Tuning a minibinder against a MaoC-like protein

The starting design was a 66-residue minibinder that laid one strand alongside a strand of its target and rested a loop and a helix against the neighboring target helices. The target was a MaoC-like domain-containing protein from Chloroflexota, possibly one domain of a longer chain. All structures and outcomes here were computed, and none was tested by experiment.

Target sequence: MKISQKDINSYASISGDHNPIHLDYEYARTTQFKSCIAHGMMSLAIVTEMLEKFFGKNLYSNSEVKTKFTAPVLPNETIKTFGEILSINLNQNKKNIICKIGCKKNNGETVIEGKITVTI

Starting binder sequence: MEERISITVEYDEETGEVVIRLREDPNLPEDVVEKRRERAEEIKEAAGGRIFNSPLAQLILYELLR

Computed backbone of the complex, before any changes:
Amino acid sequence: MKISQKDINSYASISGDHNPIHLDYEYARTTQFKSCIAHGMMSLAIVTEMLEKFFGKNLYSNSEVKTKFTAPVLPNETIKTFGEILSINLNQNKKNIICKIGCKKNNGETVIEGKITVTI
Amino acid sequence: MEERISITVEYDEETGEVVIRLREDPNLPEDVVEKRRERAEEIKEAAGGRIFNSPLAQLILYELLR
């Protein structure tokens, strides 16, 4: 999914997070990023869309998501989600599914790295 | 049943992780369910259908902003 400056501006309005690093080009170009950057929650939202599609309603029964933000996303960069099942364990009529999850830029740089545990 | 969900969103300063926990909560008050539904509709309309289409993303945002 490609994140535009329009998308970033819309999220700022929704969330009330108006930090100039996301919105003020003149400020942002003086930082190490040399650009505005997307809010981390935007990348997390894209990862949650993948989780919703894969787990459906099981996502809500009993789950835990742990994630780190590992790189900024610049305007008009494209990110792709990833997911890999690490284990499935059966304990006393319960199934524990652990997956490695996150998203990456097209250049392979990781933006979000994390894990989800779903107990069914 | 999906509307009666207990959610927590925490930032762990030691690890730098955002930790989200979800479980069914049949005793969740009806007024919380209604407020979540209203806020979810506001988020969807404001986002223009681009980002935050997933119910989980809407729940996380609701929890962070309440």

In the binder's second strand, V18, I20, L22 and E24 made backbone hydrogen bonds along the target from T67 to Y60. Binder I5, L22, L56 and L59 gathered around target Y60, while F52, in the loop before the second helix, lay against target Y11, M41 and A45. Each candidate carried one mutation of the current lead, initially this design, and only improvements were carried forward.

The first candidate, P55E, replaced a second-helix proline that rested on target E52. The model predicted an interface about as strong as before. The glutamate touched target Y60 and made a backbone hydrogen bond to E52, but repulsion between the two nearby acids may have offset those gains.

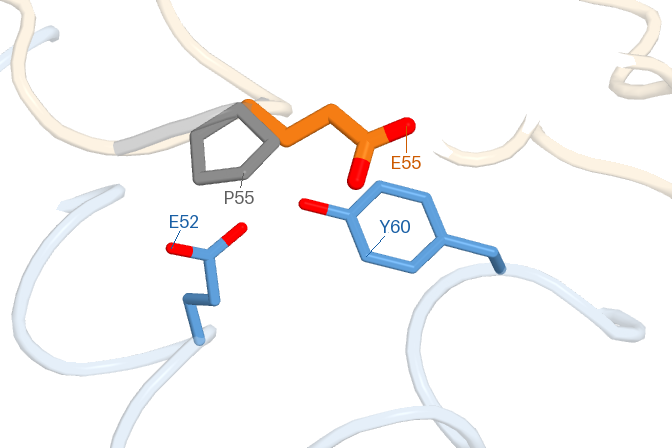
P55E beside target E52 and Y60, with the old side chain in gray, the new one in orange and target residues in blue. Dashes in these pictures mark polar contacts in a single prediction; only those that persist from model to model count as bonds in the text.

E24M changed a strand residue that lay against target S61 and paired with the backbone of Y60 and S61. Predicted association was on par with the current lead. Methionine kept these contacts, and binder F52 also reached target M42. Main-chain pairing probably mattered more here than the side chain's charge.

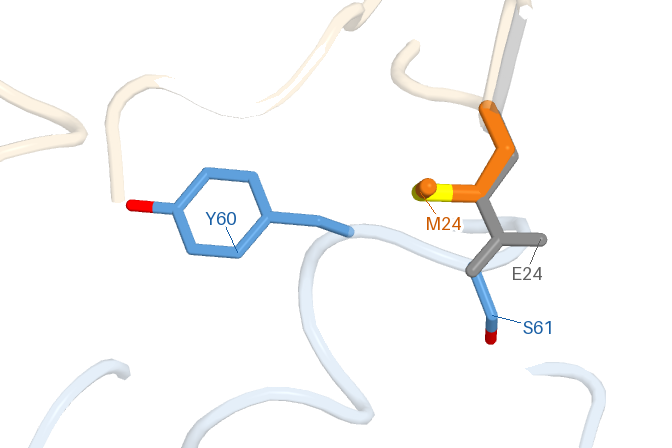
E24M with target Y60 and S61.

L22F put an aromatic ring in place of the strand leucine that touched target Y60 and paired with S63. It was predicted to be strongly detrimental to binding. Phenylalanine kept those contacts and reached target L59, but binder I20 left target V65, F52 left target M41, and S54 switched its hydrogen bond from target T48 to E52. The ring may have been too bulky, forcing the surrounding interface to shift.

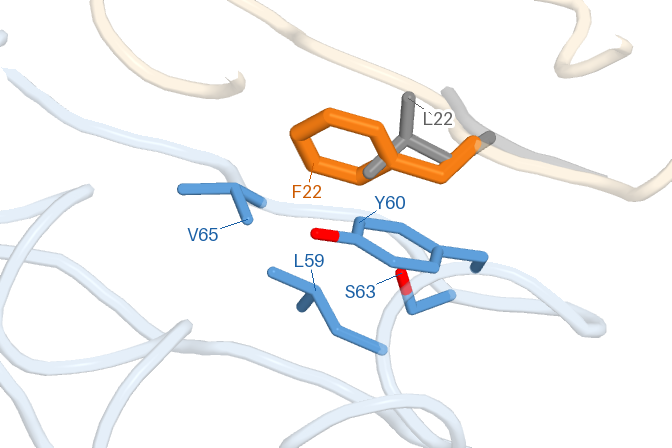
L22F with target L59, Y60, S63 and V65.

E24L returned to the glutamate paired with target Y60 and S61. The variant's predicted affinity was similar to that of the current lead. Leucine preserved the pairing and added packing against Y60. As with methionine, a hydrophobic side chain seemed to add little to what the backbone supplied.

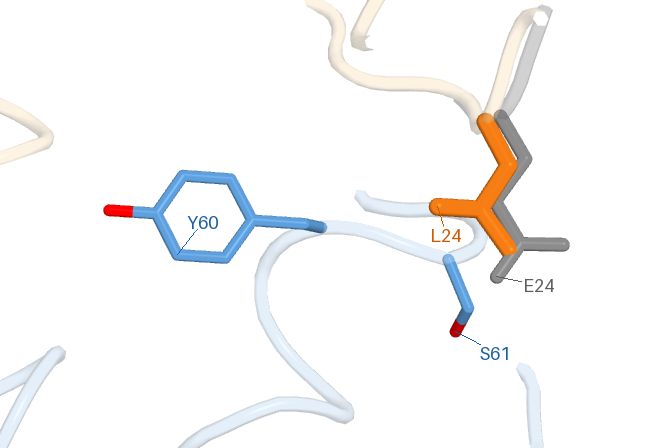
E24L with target Y60 and S61.

L59E placed an acid in the binder's second helix, where leucine had leaned on target Y60. In the model, this greatly weakened the interface. The glutamate found no lasting partner on the target. Binder F52 and N53 gained backbone hydrogen bonds to target E49, while I51 lost target D7 and S54 again traded T48 for E52. Removing nonpolar cover from the tyrosine was the likely cost.

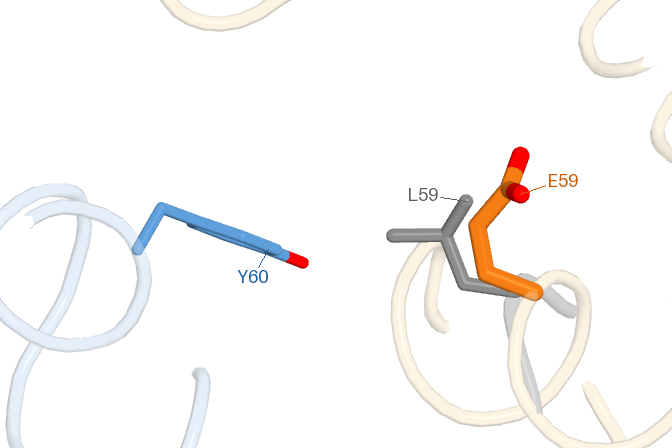
Binder mutation L59E with target Y60.

R23L altered a strand arginine that only grazed target Y60, S61 and N62. Computed association matched that of the current lead. Leucine settled against N62, a polar residue that presumably offered little reward for hydrophobic contact.

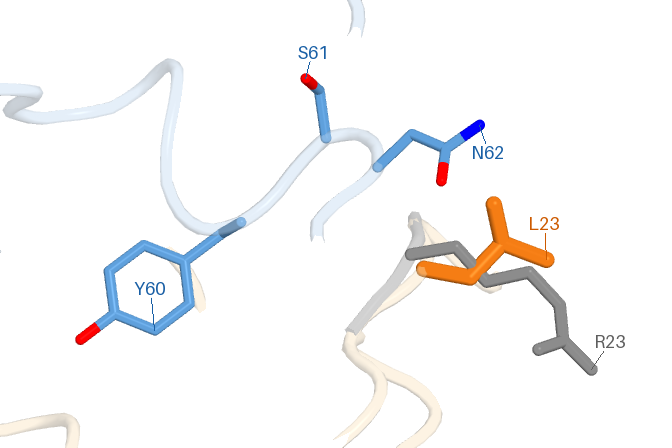
R23L with target Y60, S61 and N62.

L56R replaced a second-helix leucine that sat among target T48, L59 and Y60 and made backbone hydrogen bonds to E52 and Y60. The predicted effect on binding was severely detrimental. Arginine formed a salt bridge with E52 and still touched Y60, but gave up those hydrogen bonds and the packing on T48 and L59. Binder I20, F52 and S54 also lost contacts. An ion pair apparently could not replace a well-fitted nonpolar side chain.

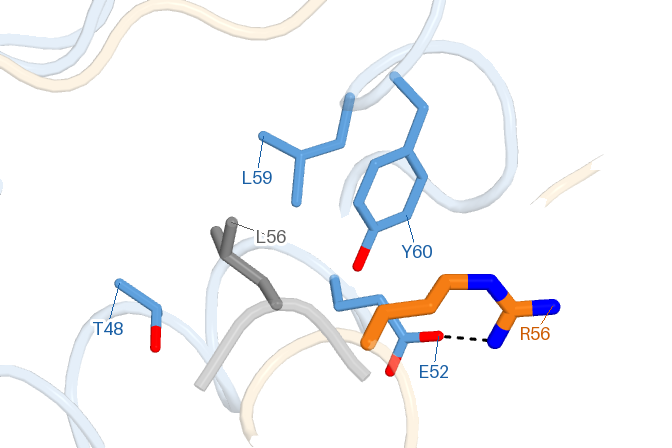
L56R with target T48, E52, L59 and Y60.

V19L lengthened a strand side chain lying against target E64 and K66. Predicted affinity was higher, and this candidate became the current lead. Leucine touched the same residues, whose charged tips sit on hydrocarbon stems that a longer side chain can cover. Elsewhere, binder G16 paired with the backbone of target F69, and binder Y11 met target M41 and F69, while binder F52 and I60 left M41. The gain may therefore have come indirectly, from a reseated strand with longer pairing.

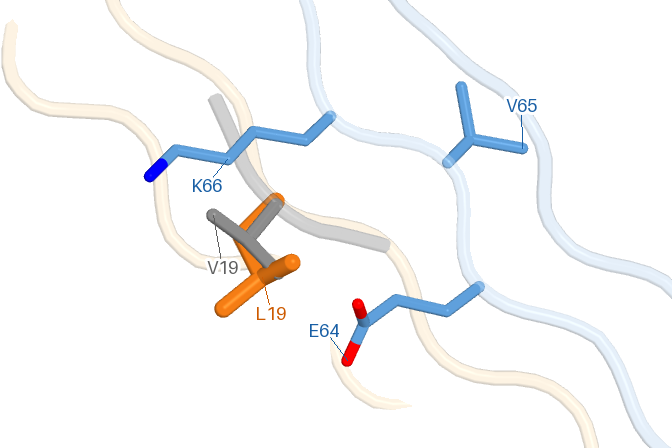
V19L with target E64, V65 and K66.

T15K changed a loop threonine that, in the new lead, only brushed target K68. The model left the strength of the interface essentially unchanged. Lysine also made little contact, probably staying too far from K68 for the like charges to matter.

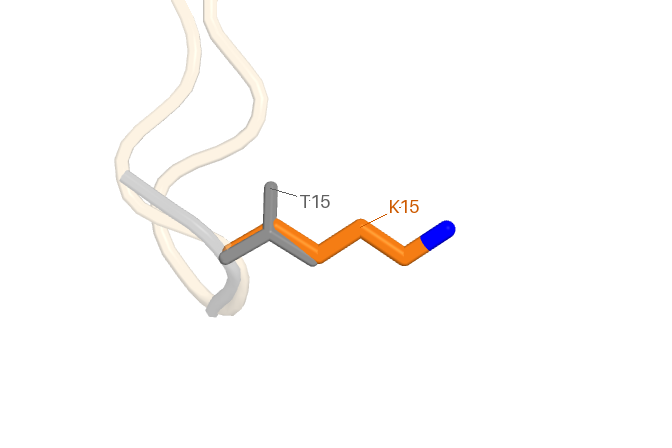
T15K, with no target residue near enough to be shown.

V18H replaced a strand valine that paired with target T67 and touched L44 and F69. Association was predicted to be disfavored relative to the current lead. Histidine held T67 and F69 but lost L44, and the contacts that binder Y11 and G16 had gained with V19L disappeared. A larger, more polar ring seemed a poor match for this hydrophobic patch.

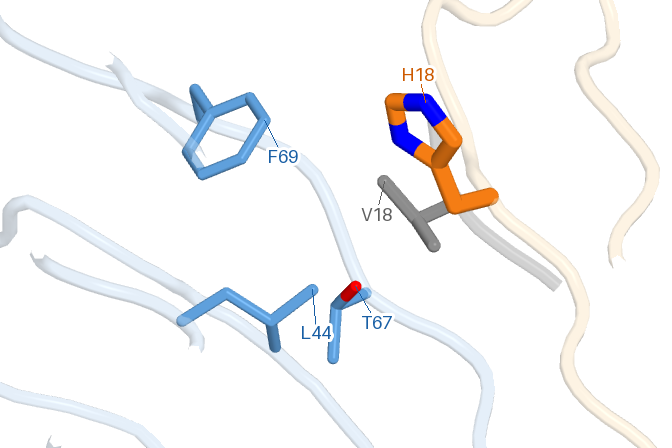
V18H with target L44, T67 and F69.

E2R reversed a charge near the binder's amino terminus, where glutamate had scarcely reached target Y60. The mutation was predicted to be neutral for binding. Arginine lay against Y60 and formed a salt bridge with target E52, while binder R23 lost its contacts with target N62 and S63. These changes may have canceled, or a salt bridge from a mobile chain end may have been worth little.

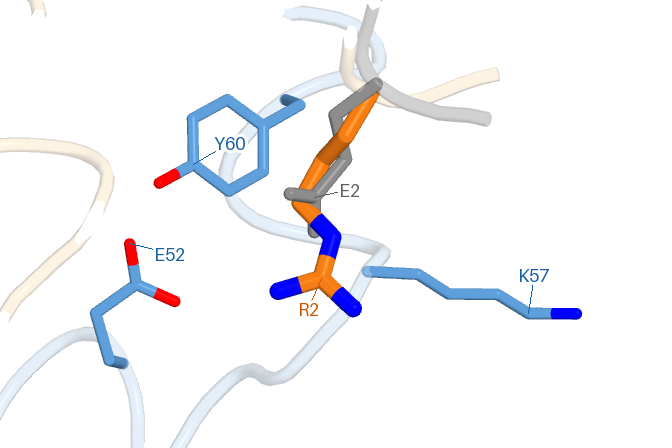
E2R with target E52, K57 and Y60.

E2W put tryptophan at the same position on the fringe of target Y60. This variant had lower predicted affinity than the current lead. The ring rested on Y60, but binder Y11 lost target M41, I51 lost target D7, and S54 moved from target T48 to E52. Since arginine had reached Y60 without penalty, the rigid bulk of tryptophan was the more likely problem.

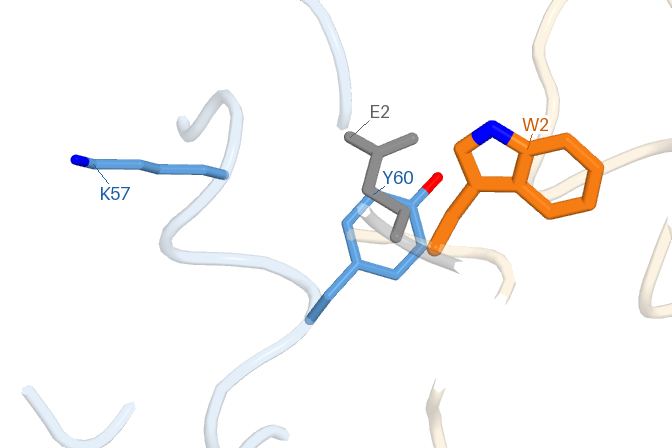
E2W with target K57 and Y60.

F52W enlarged the loop phenylalanine that sat on target Y11 and A45. The model indicated a weaker interface. Tryptophan kept both partners and added target D7 and M42, but binder L61 moved from target Y11 to S15, and V18 lost target L44. The larger ring apparently made its contacts at the expense of packing elsewhere.

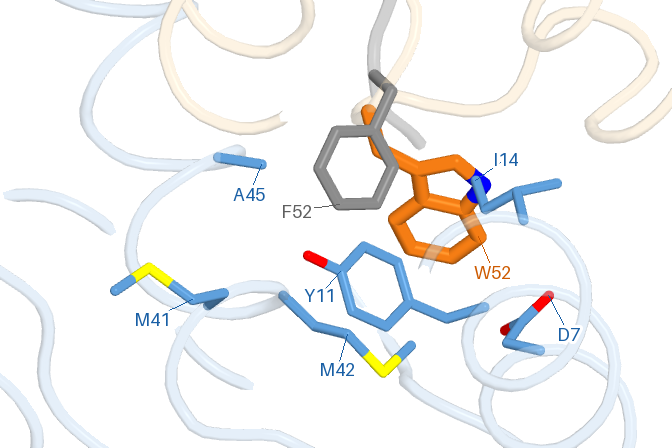
F52W with target D7, Y11, I14, M41, M42 and A45.

F52G removed that same side chain from its place on target Y11 and A45. Predicted association was less favorable than for the current lead. Glycine hardly met the target, and although binder I51 reached target M42 and I46, binder A46 lost target I14. Together with the tryptophan result, this suggested a site suited to a side chain about the size of phenylalanine.

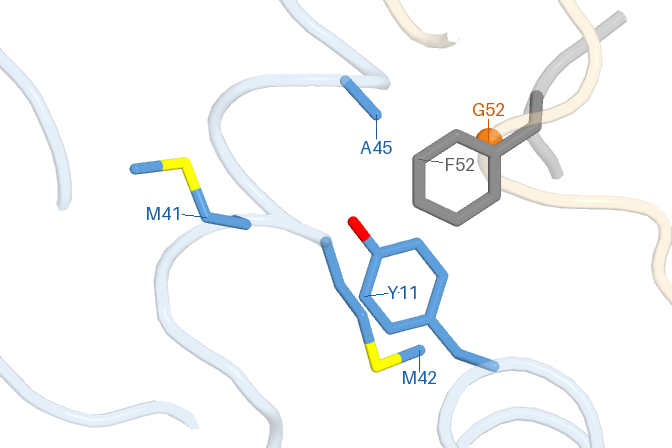
F52G with target Y11, M41, M42 and A45.

E17S shortened a strand glutamate that lay against target K68. Its computed effect on binding was neutral. Serine only skimmed target T67 and K68, suggesting that the glutamate had contributed little despite the neighboring positive charge.

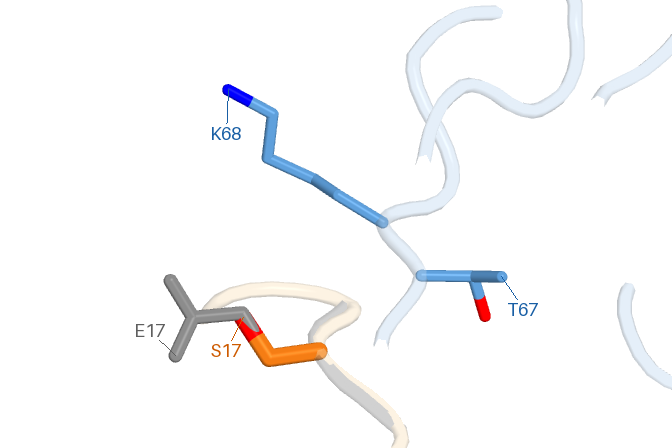
E17S with target T67 and K68.

P55E was then tried in the lead carrying V19L, where the proline still rested on target E52. Predicted affinity was again similar. The glutamate made its backbone hydrogen bond to E52, this time without packing on target Y60, and the like charges may once more have canceled any benefit.

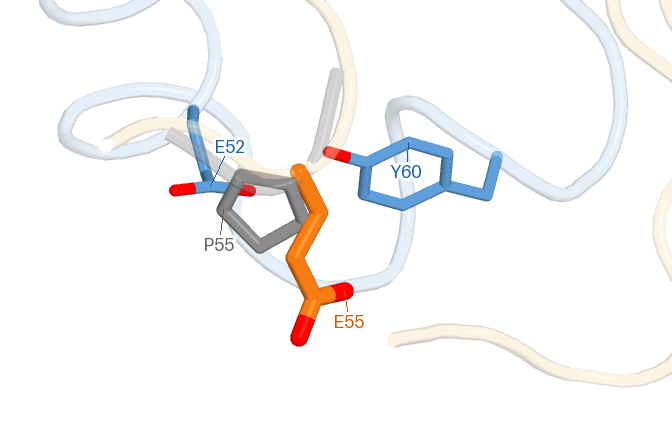
P55E with target E52 and Y60.

A46G removed a methyl group in the binder's loop that touched target I14. According to the model, the interface held up about equally well. Glycine had no persistent target contact, and binder I51 shifted from target M1 to M42. The small contact with I14 appeared dispensable.

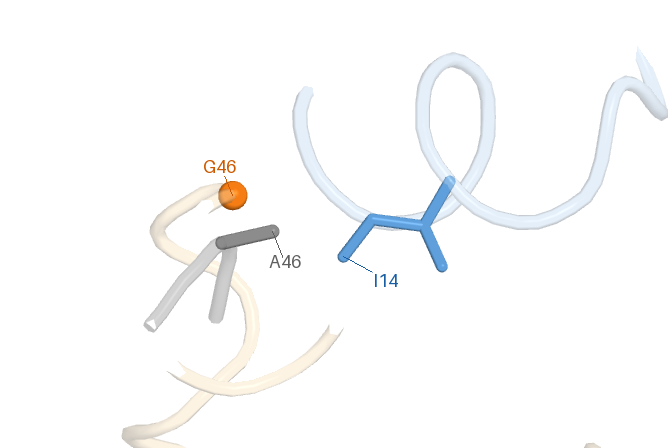
A46G with target I14.

A46V instead enlarged the alanine beside target I14. Predicted association was on par with the current lead. Valine kept the contact and binder I43 joined it, while binder R23 lost target N62 and S63. With both smaller and larger residues tolerated, this position seemed to lie at a forgiving edge of the interface.

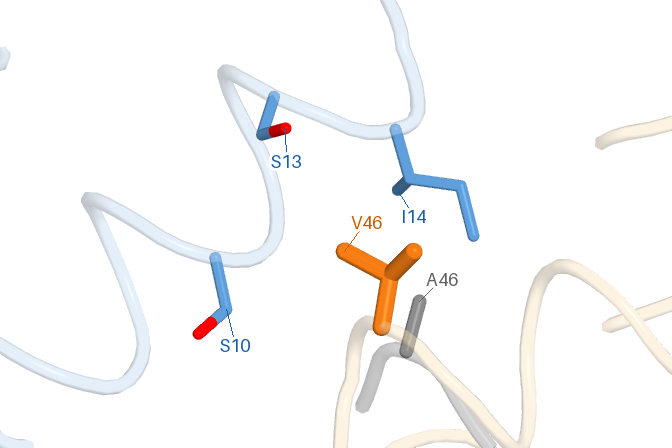
A46V with target S10, S13 and I14.

N53R replaced a loop asparagine that had no regular contact with the target. It was predicted to be beneficial for binding, and the candidate became the current lead. Arginine formed a salt bridge with target E49. Nearby, binder A47 met target D7 and made a backbone hydrogen bond to S10, and I51 reached target M42, although binder R23 lost its hydrogen bonds to target N62 and S63. The long, positive side chain probably reached an acid that asparagine could not use, and may have helped seat the loop.

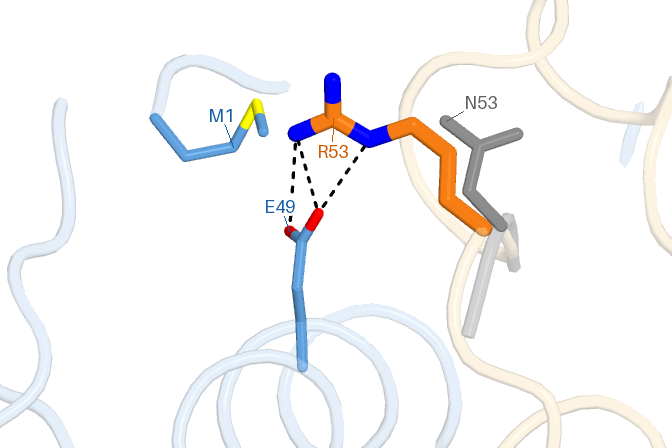
N53R with target M1 and E49.

The best design overall thus carried V19L and N53R. Its predicted binding was far better than that of the starting design, and its interface was modeled with confidence.

Final binder sequence: MEERISITVEYDEETGEVLIRLREDPNLPEDVVEKRRERAEEIKEAAGGRIFRSPLAQLILYELLR

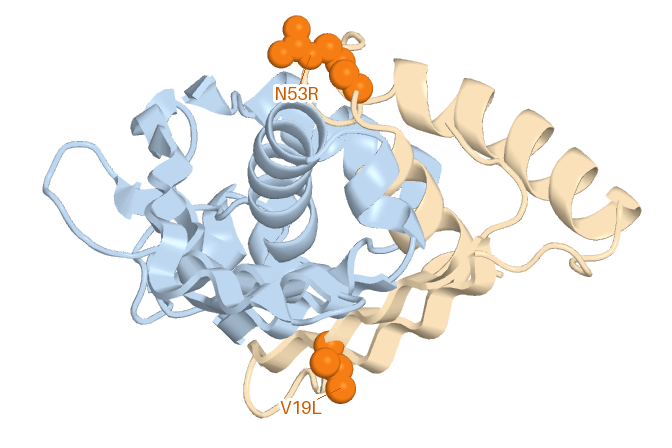
The final complex, with the target in pale blue, the binder in pale orange and the side chains introduced by V19L and N53R as orange spheres.

For this target, the predictions favored a binder strand, from G16 to E24, paired with the target backbone from F69 to Y60. Within it they preferred valine to histidine at position 18, leucine to valine at 19, and leucine to phenylalanine at 22. Around target Y60 they favored aliphatic packing from binder L22, L56 and L59. In the loop, they favored phenylalanine at 52 against target Y11 and A45, and arginine at 53 within reach of target E49. Every candidate that lost the hydrogen bond from binder S54 to target T48 fared worse, though its contribution was never isolated.

Binder positions 15, 17, 23, 24, 46 and 55 tolerated the substitutions tried without predicted gain. The predictions argued most strongly against arginine at 56, glutamate at 59 and an aromatic ring at 22, and also against histidine at 18, tryptophan at 2, and either enlarging or removing the ring at 52. They favored keeping the hydrophobic contacts closely fitted and adding complementary charge beside them, where it displaced no existing packing.